Residue replacements in a minibinder against UPF0342 protein HPY66_3350

The target is the UPF0342 protein HPY66_3350 from Bacillota.

Target sequence: MNPYDIAHQLARTLKDSPEYKEYRELKKVVDADEEKKKIVEDFRKKQYELQTMKAMGQDIGEGEMEKLHYLYNLASMDENIKSLIRAEQRLGQLLTDIYKIIGDALKPEEQI

Starting binder sequence: DRTSEALFPYLVLRDRYGDDPDFWAPFAVDDDDDEEDRERRYALDALQFARNNPEEFIDIFEKAASR

Structure prediction before any mutation:
């Protein structure tokens, strides 16, 4: 079995996974409501900003953390948005685990 | 180990976009980094993209496999 066939199988398996299907269904519901879509986008934008600051070695201040918590609490008031955030976390963990497996296989042997 | 997690997404996005500044510019924060630090930053950015945009990343990965 060649690598291209395996890559297609992986993509298909990921798209058929419960994690991906749940994410897709919740995203569709949330994106159909512009107000809910905006709330999710604001939360993701702040989350991404803080992840980038952390990745660049910058300190995250109390004000930035308070803003993130506020946006999360706002998002959590809607059950569909709350469920979407949870589904994203579950899918993200699955994907990160797979990315690490592939990355470890591609790297020279190193201490983990 | 976040470096290990970032390698595959980085390779996929480098294959798709190359050095396209329109794609990479939002992630770059400091042009003073040496080459190794800059590559590490891009790899971490690629991981963030792949985690935050799962539908788009899986589609990119699948299309790369179709070539």
């Amino acid at each position: 079995m060649n690598p291209y066939d395996i890559a297609h199988q992986l993509a298909r398996t990921l798209k058929d996974s419960p994690e991906y299907k749940e994410y897709r269904e919740l995203k569709k519901v949330v994106d159909a409501d512009e107000e809910k879509k905006k709330i999710v986008e604001d939360f993701r934008k702040k989350q991404y900003e803080l992840q980038t600051m952390k990745a660049m070695g910058q300190d995250i201040g109390e004000g930035e953390m308070e803003k993130l918590h506020y946006l999360y609490n706002l998002a959590s008031m809607d059950e569909n948005i709350k469920s979407l955030i949870r589904a994203e976390q579950r899918l993200g963990q699955l994907l990160t685990d797979i990315y690490k497996i592939i990355g470890d296989a591609l790297k020279p042997e190193e201490q983990i | 180990d976040r470096t290990s997690e970032a390698l595959f997404p980085y390779l996929v996005l480098r294959d798709r976009y190359g050095d396209d500044p329109d794609f990479w510019a939002p992630f770059a924060v400091d042009d003073d980094d040496d080459e190794e630090d800059r590559e590490r930053r891009y790899a971490l950015d690629a991981l963030q993209f792949a985690r935050n945009n799962p539908e788009e990343f899986i589609d990119i990965f699948e299309k790369a496999a179709s070539r």

All structures and effects on binding come from prediction, so they are presumably reasonable estimates but are not measurements.

The first mutant is D1Q+T3P+R51L. Binder Asp1 and Thr3 only graze target Lys107, while Arg51, in binder helix 3, lies against target Gly92 and hydrogen-bonds to Thr96. The combination is predicted to strengthen binding and becomes the running best. Leu51 gives up the hydrogen bond but packs against target Gly92, Leu95 and Tyr99, and the other new residues make no lasting contact. This largely nonpolar patch probably suits leucine better than a charged side chain, although the replacements are not tested separately.

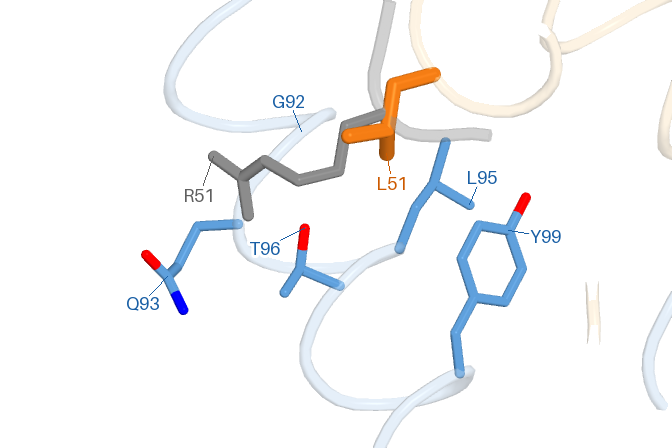
R51L near target Gly92, Leu95, Thr96 and Tyr99, with the old side chain in gray, the new one in orange and target residues in blue. These views use one predicted model apiece and draw its polar contacts as dashes; the discussion ignores those that don't recur across predictions.

In L44M+P54T+E62K, binder Leu44 starts against target Ala55, Pro54 against Tyr23 and Leu91, and Glu62 against His8 and Ala11, with a hydrogen bond to the histidine. The mutant is predicted to weaken binding severely. It has no reliable placement on the target, so its contacts cannot be read. Losing the rigid proline in helix 4 or placing a positive charge near target Lys15 could each contribute.

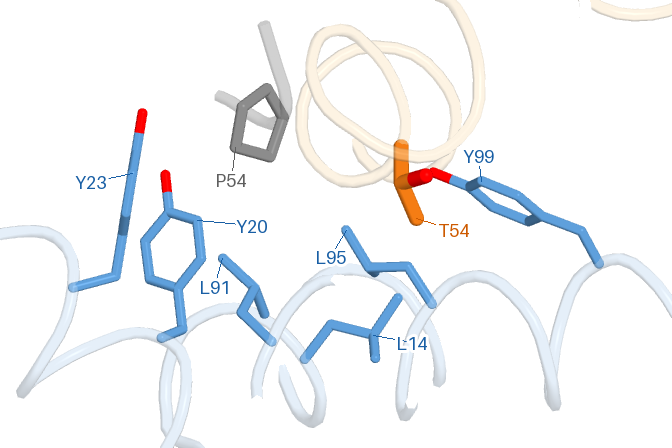
P54T laid onto the earlier design's pose, near target Tyr20, Tyr23 and Leu91.

The next mutant is R2I+N52R+E55D. Binder Arg2 has no stable partner, Asn52 brushes target Tyr23 and Arg44, and Glu55 forms a salt bridge with target Arg24. These replacements are predicted to strengthen binding and are carried forward. The Ile2 backbone hydrogen-bonds to target Lys107, and Arg52 packs against target Tyr48. Asp55 keeps the salt bridge and adds packing and hydrogen bonds with target Tyr20, perhaps because the shorter acid fits closer to it. Any of the three could account for the gain.

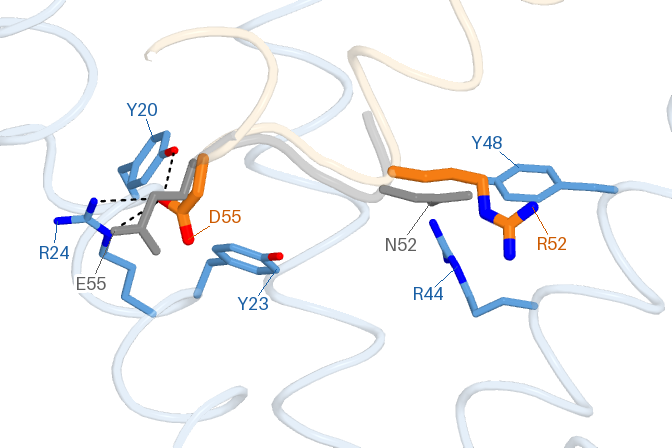
E55D and N52R with target Tyr20, Tyr23, Arg24, Arg44 and Tyr48.

P3A+L51Y+F61E alters binder Pro3, which skims target Lys107, Leu51, which rests on Gly92 and Leu95, and Phe61, which covers Ala7 and Ala11. It is predicted to weaken binding sharply, and no dependable complex emerges. Glutamate is a poor chemical match for two alanines, and tyrosine may be too bulky for the leucine site.

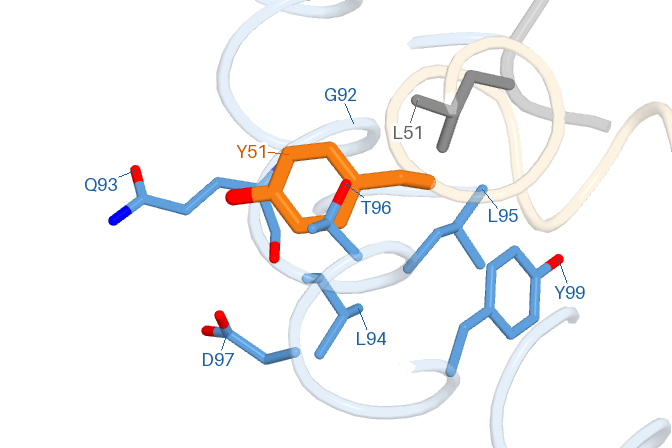
L51Y laid onto the earlier design's pose, near target Gly92, Leu95, Thr96 and Tyr99.

In R38A+Q48L+F61L, binder Arg38 has no regular target contact, Gln48 packs against target Tyr48, and Phe61 against target Ala7 and Ala11. The mutant is predicted to weaken binding. Ala38 remains unengaged, Leu48 only brushes target Tyr48, Gln51 and Thr52, and Leu61 scarcely reaches the alanines. Looser packing at these two sites is a plausible cause.

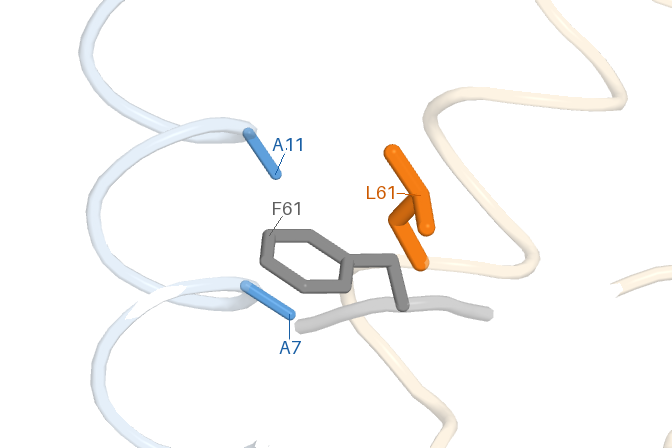
F61L beside target Ala7 and Ala11.

V29P+D45G+F61L pairs the same replacement of binder Phe61 with changes at Val29 and Asp45, neither of which holds a target contact. Predicted binding is essentially unchanged, and the running best stands. Leu61 again makes only light contact, while binder Asp37, Leu51 and Arg52 gain packing on target Met56, Tyr48 and Lys45, respectively. Either the leucine costs little or these gains offset it.

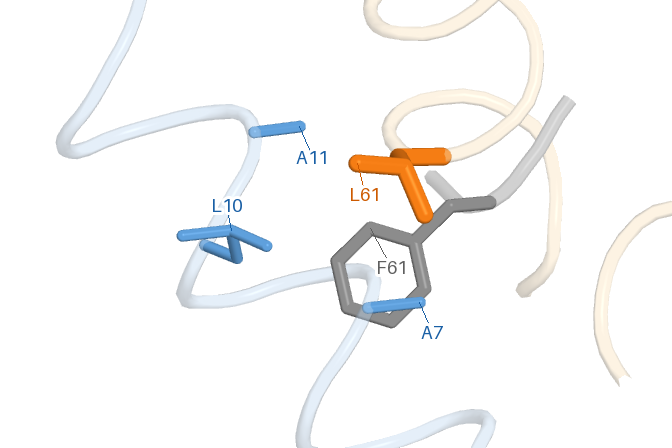
F61L with target Ala7, Leu10 and Ala11.

P9I+R41V replaces binder Pro9, which sits against target Tyr99, and Arg41, which lies against target Met56. The pair is predicted to weaken binding greatly. Both new residues keep those partners, but binder Leu7 loses target Gly103 and Leu106, and binder Leu51 loses Leu95. Removing the proline may reshape helix 1, although the local contacts do not explain so large an effect.

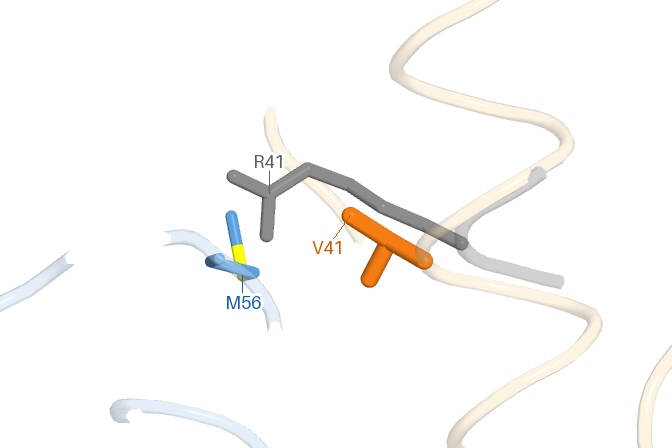
R41V beside target Met56.

E5F+L7Q also changes helix 1, where binder Glu5 packs against target Thr96 and Lys100, and Leu7 against Gly103, Leu106 and Lys107. This mutant is predicted to weaken binding drastically and settles into no credible binding position. Glutamine probably substitutes poorly for leucine's hydrophobic packing, and phenylalanine removes a negative charge near target Lys100.

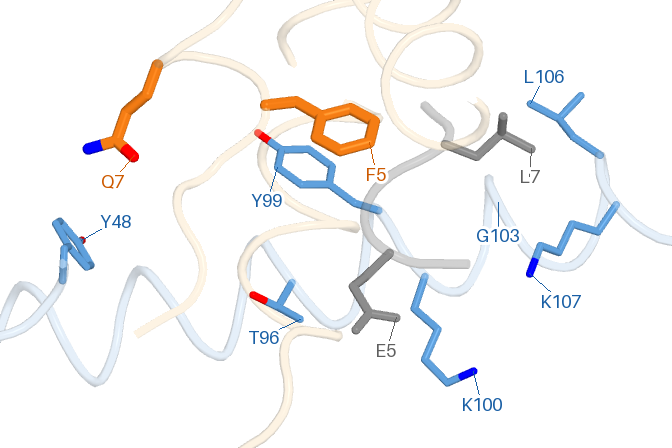
L7Q and E5F laid onto the earlier design's pose, near target Thr96, Lys100, Gly103, Leu106 and Lys107.

In L51G+R52E, binder Leu51 begins against target Gly92 and Leu95, and Arg52 against target Tyr48. The replacements are predicted to weaken binding. Gly51 offers only a backbone hydrogen bond to target Tyr48, Glu52 packs against target Arg44 and Tyr48, and a hydrogen bond from binder Asp55 to Tyr20 disappears. Glycine likely leaves the nonpolar patch unfilled and may destabilize the helix.

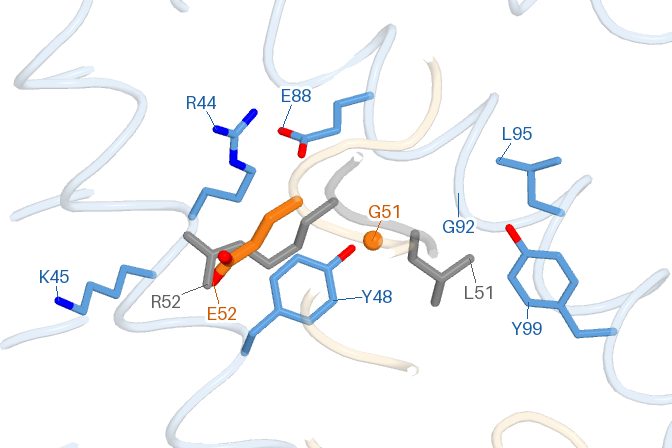
L51G and R52E near target Arg44, Tyr48, Gly92 and Leu95.

D45G+Q48L combines two replacements seen earlier in separate mutants. Binder Asp45 has no steady partner, and Gln48 packs against target Tyr48. Together they are predicted to strengthen binding, giving a new running best. Leu48 packs against target Gln51, and Phe27, in a binder loop, now lies across target Thr52, Ala55 and Met56. Gly45 makes no lasting contact, so the pair may act by making room for the loop. Neither earlier mutant improved the prediction, which suggests that these replacements depend on their context.

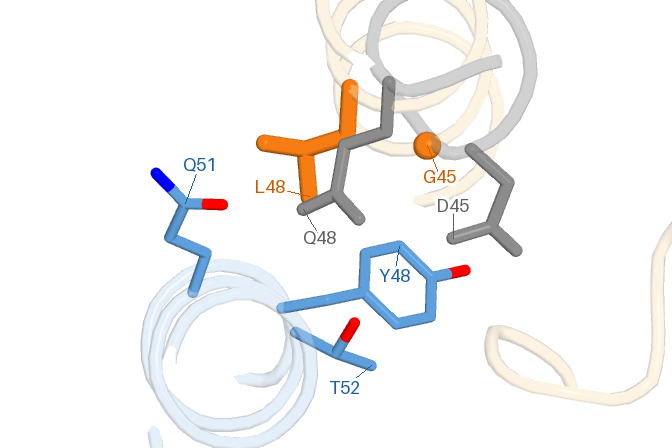
Q48L and D45G near target Tyr48, Gln51 and Thr52.

P9V+F27R changes binder Pro9, on target Tyr99, and Phe27, on target Thr52, Ala55 and Met56. It is predicted to weaken binding by a wide margin, leaving the arrangement of the complex uncertain. Arginine is probably ill suited to the mostly nonpolar surface under Phe27. As with isoleucine at position 9, the loss of proline may also matter.

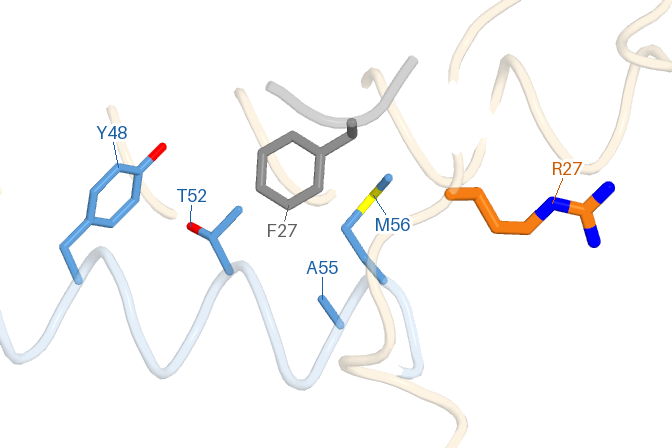
F27R laid onto the earlier design's pose, near target Tyr48, Thr52, Ala55 and Met56.

In Q1S+P26K+F61L, binder Gln1 is unengaged, Pro26 lightly touches target Tyr48, Thr52 and Met56, and Phe61 packs against Ala7 and Leu10. The mutant is predicted to weaken binding. Ser1 and Lys26 contact the target much as their predecessors do, but Leu61 packs only against Leu10, and binder Phe27 slips off Ala55 and Met56. The proline may help position its neighbor, and the smaller leucine may add to the loss.

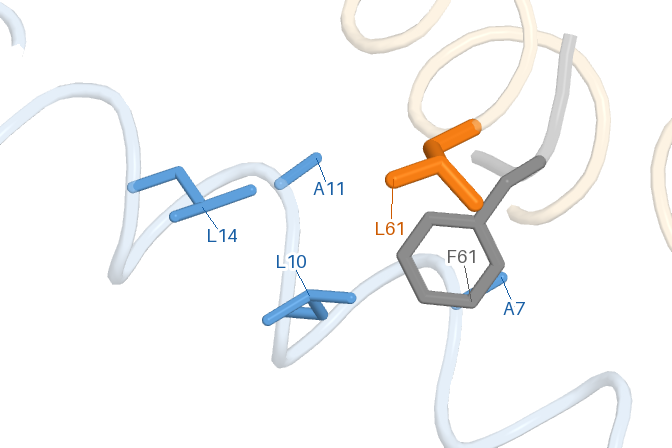
F61L with target Ala7, Leu10, Ala11 and Leu14.

I2R+L48M replaces binder Ile2, whose backbone hydrogen-bonds to target Lys107, and Leu48, which packs against target Gln51. The pair is predicted to weaken binding markedly, and the model cannot place the binder with confidence. Arginine might repel the lysine and methionine might pack less firmly, but earlier designs tolerate Arg2, so the size of the loss is unexplained.

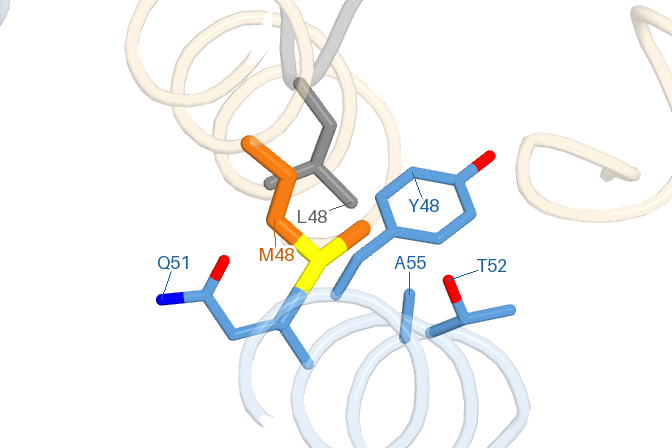
L48M near target Tyr48, Gln51, Thr52 and Ala55.

The next mutant is R52Y+P54L. Binder Arg52 packs against target Arg44 and Tyr48 and hydrogen-bonds to the Arg44 backbone despite their like charges. Pro54 sits among target Tyr20, Tyr23 and Leu91. The replacements are predicted to weaken binding. Tyr52 packs against target Arg44, Gln47 and Tyr48 without the hydrogen bond, and Leu54 exchanges Tyr23 for Leu95. Binder Asp55 loosens its hold on Tyr20 and Ile58 loses Ala11, suggesting that helix 4 shifts without its proline.

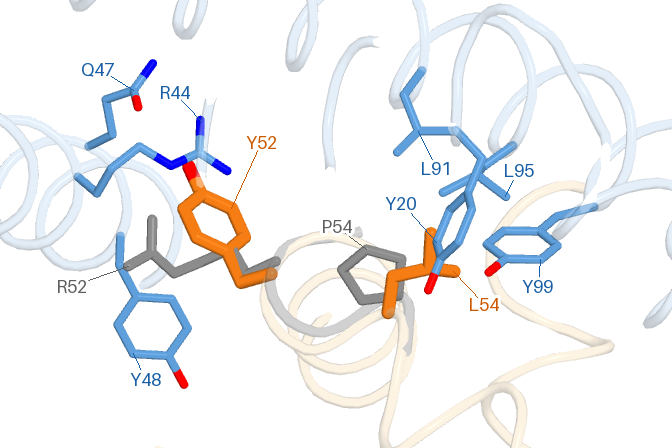
R52Y and P54L near target Tyr20, Arg44, Tyr48, Leu91 and Leu95.

In I2Q+E62D+A65S, binder Ile2 has its backbone bond to target Lys107, Glu62 hydrogen-bonds to His8 and packs against it and Ala11, and Ala65 skims Tyr4, Ala7 and His8. The mutant is predicted to weaken binding substantially. Yet Gln2 keeps the backbone bond, Asp62 and Ser65 both hydrogen-bond to target His8, and Asp62 forms a salt bridge with Lys15. Elsewhere, binder Phe27, Arg52 and Pro54 lose some contact. These changes do not readily explain such a large drop.

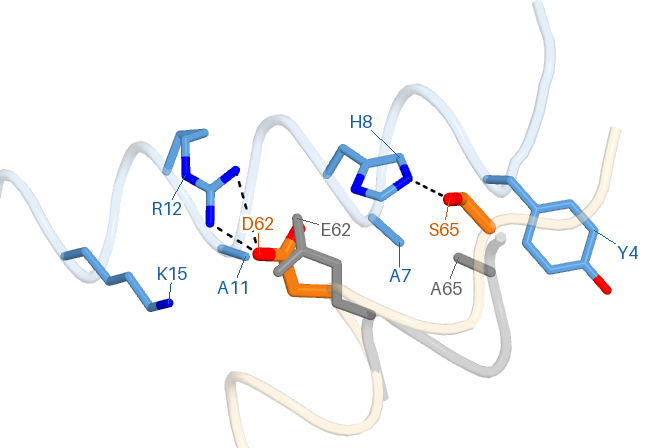
E62D and A65S with target Tyr4, His8, Ala11 and Lys15.

A50F+R52D+F57A alters binder Ala50, which grazes target Tyr99, Arg52, which engages target Arg44 and Tyr48, and Phe57, which packs against Tyr99. Predicted binding stays about level, and the mutant is not adopted. Phe50 still barely reaches Tyr99, and Asp52 retains only the Tyr48 contact. Ala57 packs against target Leu95 and makes a backbone hydrogen bond to Tyr99. Binder Phe61 gains Tyr99 and Ile102, possibly compensating for the missing ring.

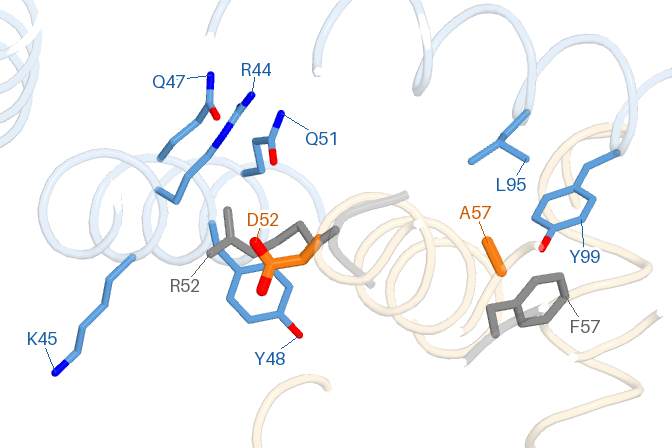
R52D and F57A near target Arg44, Tyr48, Leu95 and Tyr99.

In S4A+F27L+L48I, binder Ser4 initially hydrogen-bonds to target Asp104, Phe27 covers Thr52, Ala55 and Met56, and Leu48 packs against target Gln51. The combination is predicted to weaken binding. Ala4 cannot supply the hydroxyl bond, Leu27 only brushes target Tyr48, and Ile48 packs against that tyrosine in place of Gln51. The lost hydrogen bond and the uncovered patch are both likely contributors.

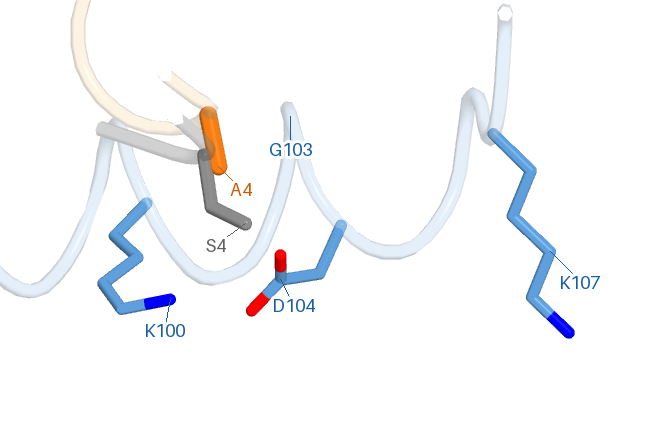
S4A near target Lys100, Gly103, Asp104 and Lys107.

The best design overall carries D1Q+R2I+T3P+D45G+Q48L+R51L+N52R+E55D. It is predicted to bind much more strongly than the starting binder, and its interface is modelled with confidence.

Final binder sequence: QIPSEALFPYLVLRDRYGDDPDFWAPFAVDDDDDEEDRERRYALGALLFALRNPDEFIDIFEKAASR

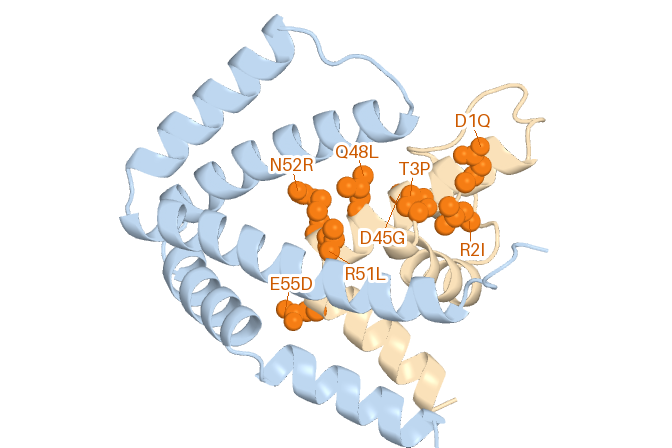
The whole final complex, with the target in pale blue, the binder in pale orange and side chains that differ from the start as orange spheres.

The predictions favor a binder that covers the target's nonpolar patches with well-fitted hydrophobic side chains, though every replacement is tested in combination. Binder Leu7 covers target Gly103 and Leu106, Phe8 and Pro9 meet Tyr99, and Leu51 covers Gly92 and Leu95. Binder Phe27 spans target Thr52, Ala55 and Met56, with Leu48 on target Gln51 and glycine at binder position 45. In helix 4, Pro54 and Ile58 pack around target Tyr20, and Phe61 rests on Ala7 and Leu10, where leucine is at best neutral.

Favored polar contacts are a hydroxyl at binder position 4 for target Asp104, acids at positions 55 and 59 for target Arg24 and Lys15, and Glu62 for target His8. Isoleucine at position 2 and arginine at 52 accompany a predicted gain, although position 52 and Phe57 can change together with little net effect. The predictions argue against replacing binder Pro9, Pro26 or Pro54, putting polar or charged residues at positions 7, 27 or 61, and making position 51 much larger or smaller than leucine. Extra hydrogen bonds near target His8 do not by themselves ensure stronger predicted binding.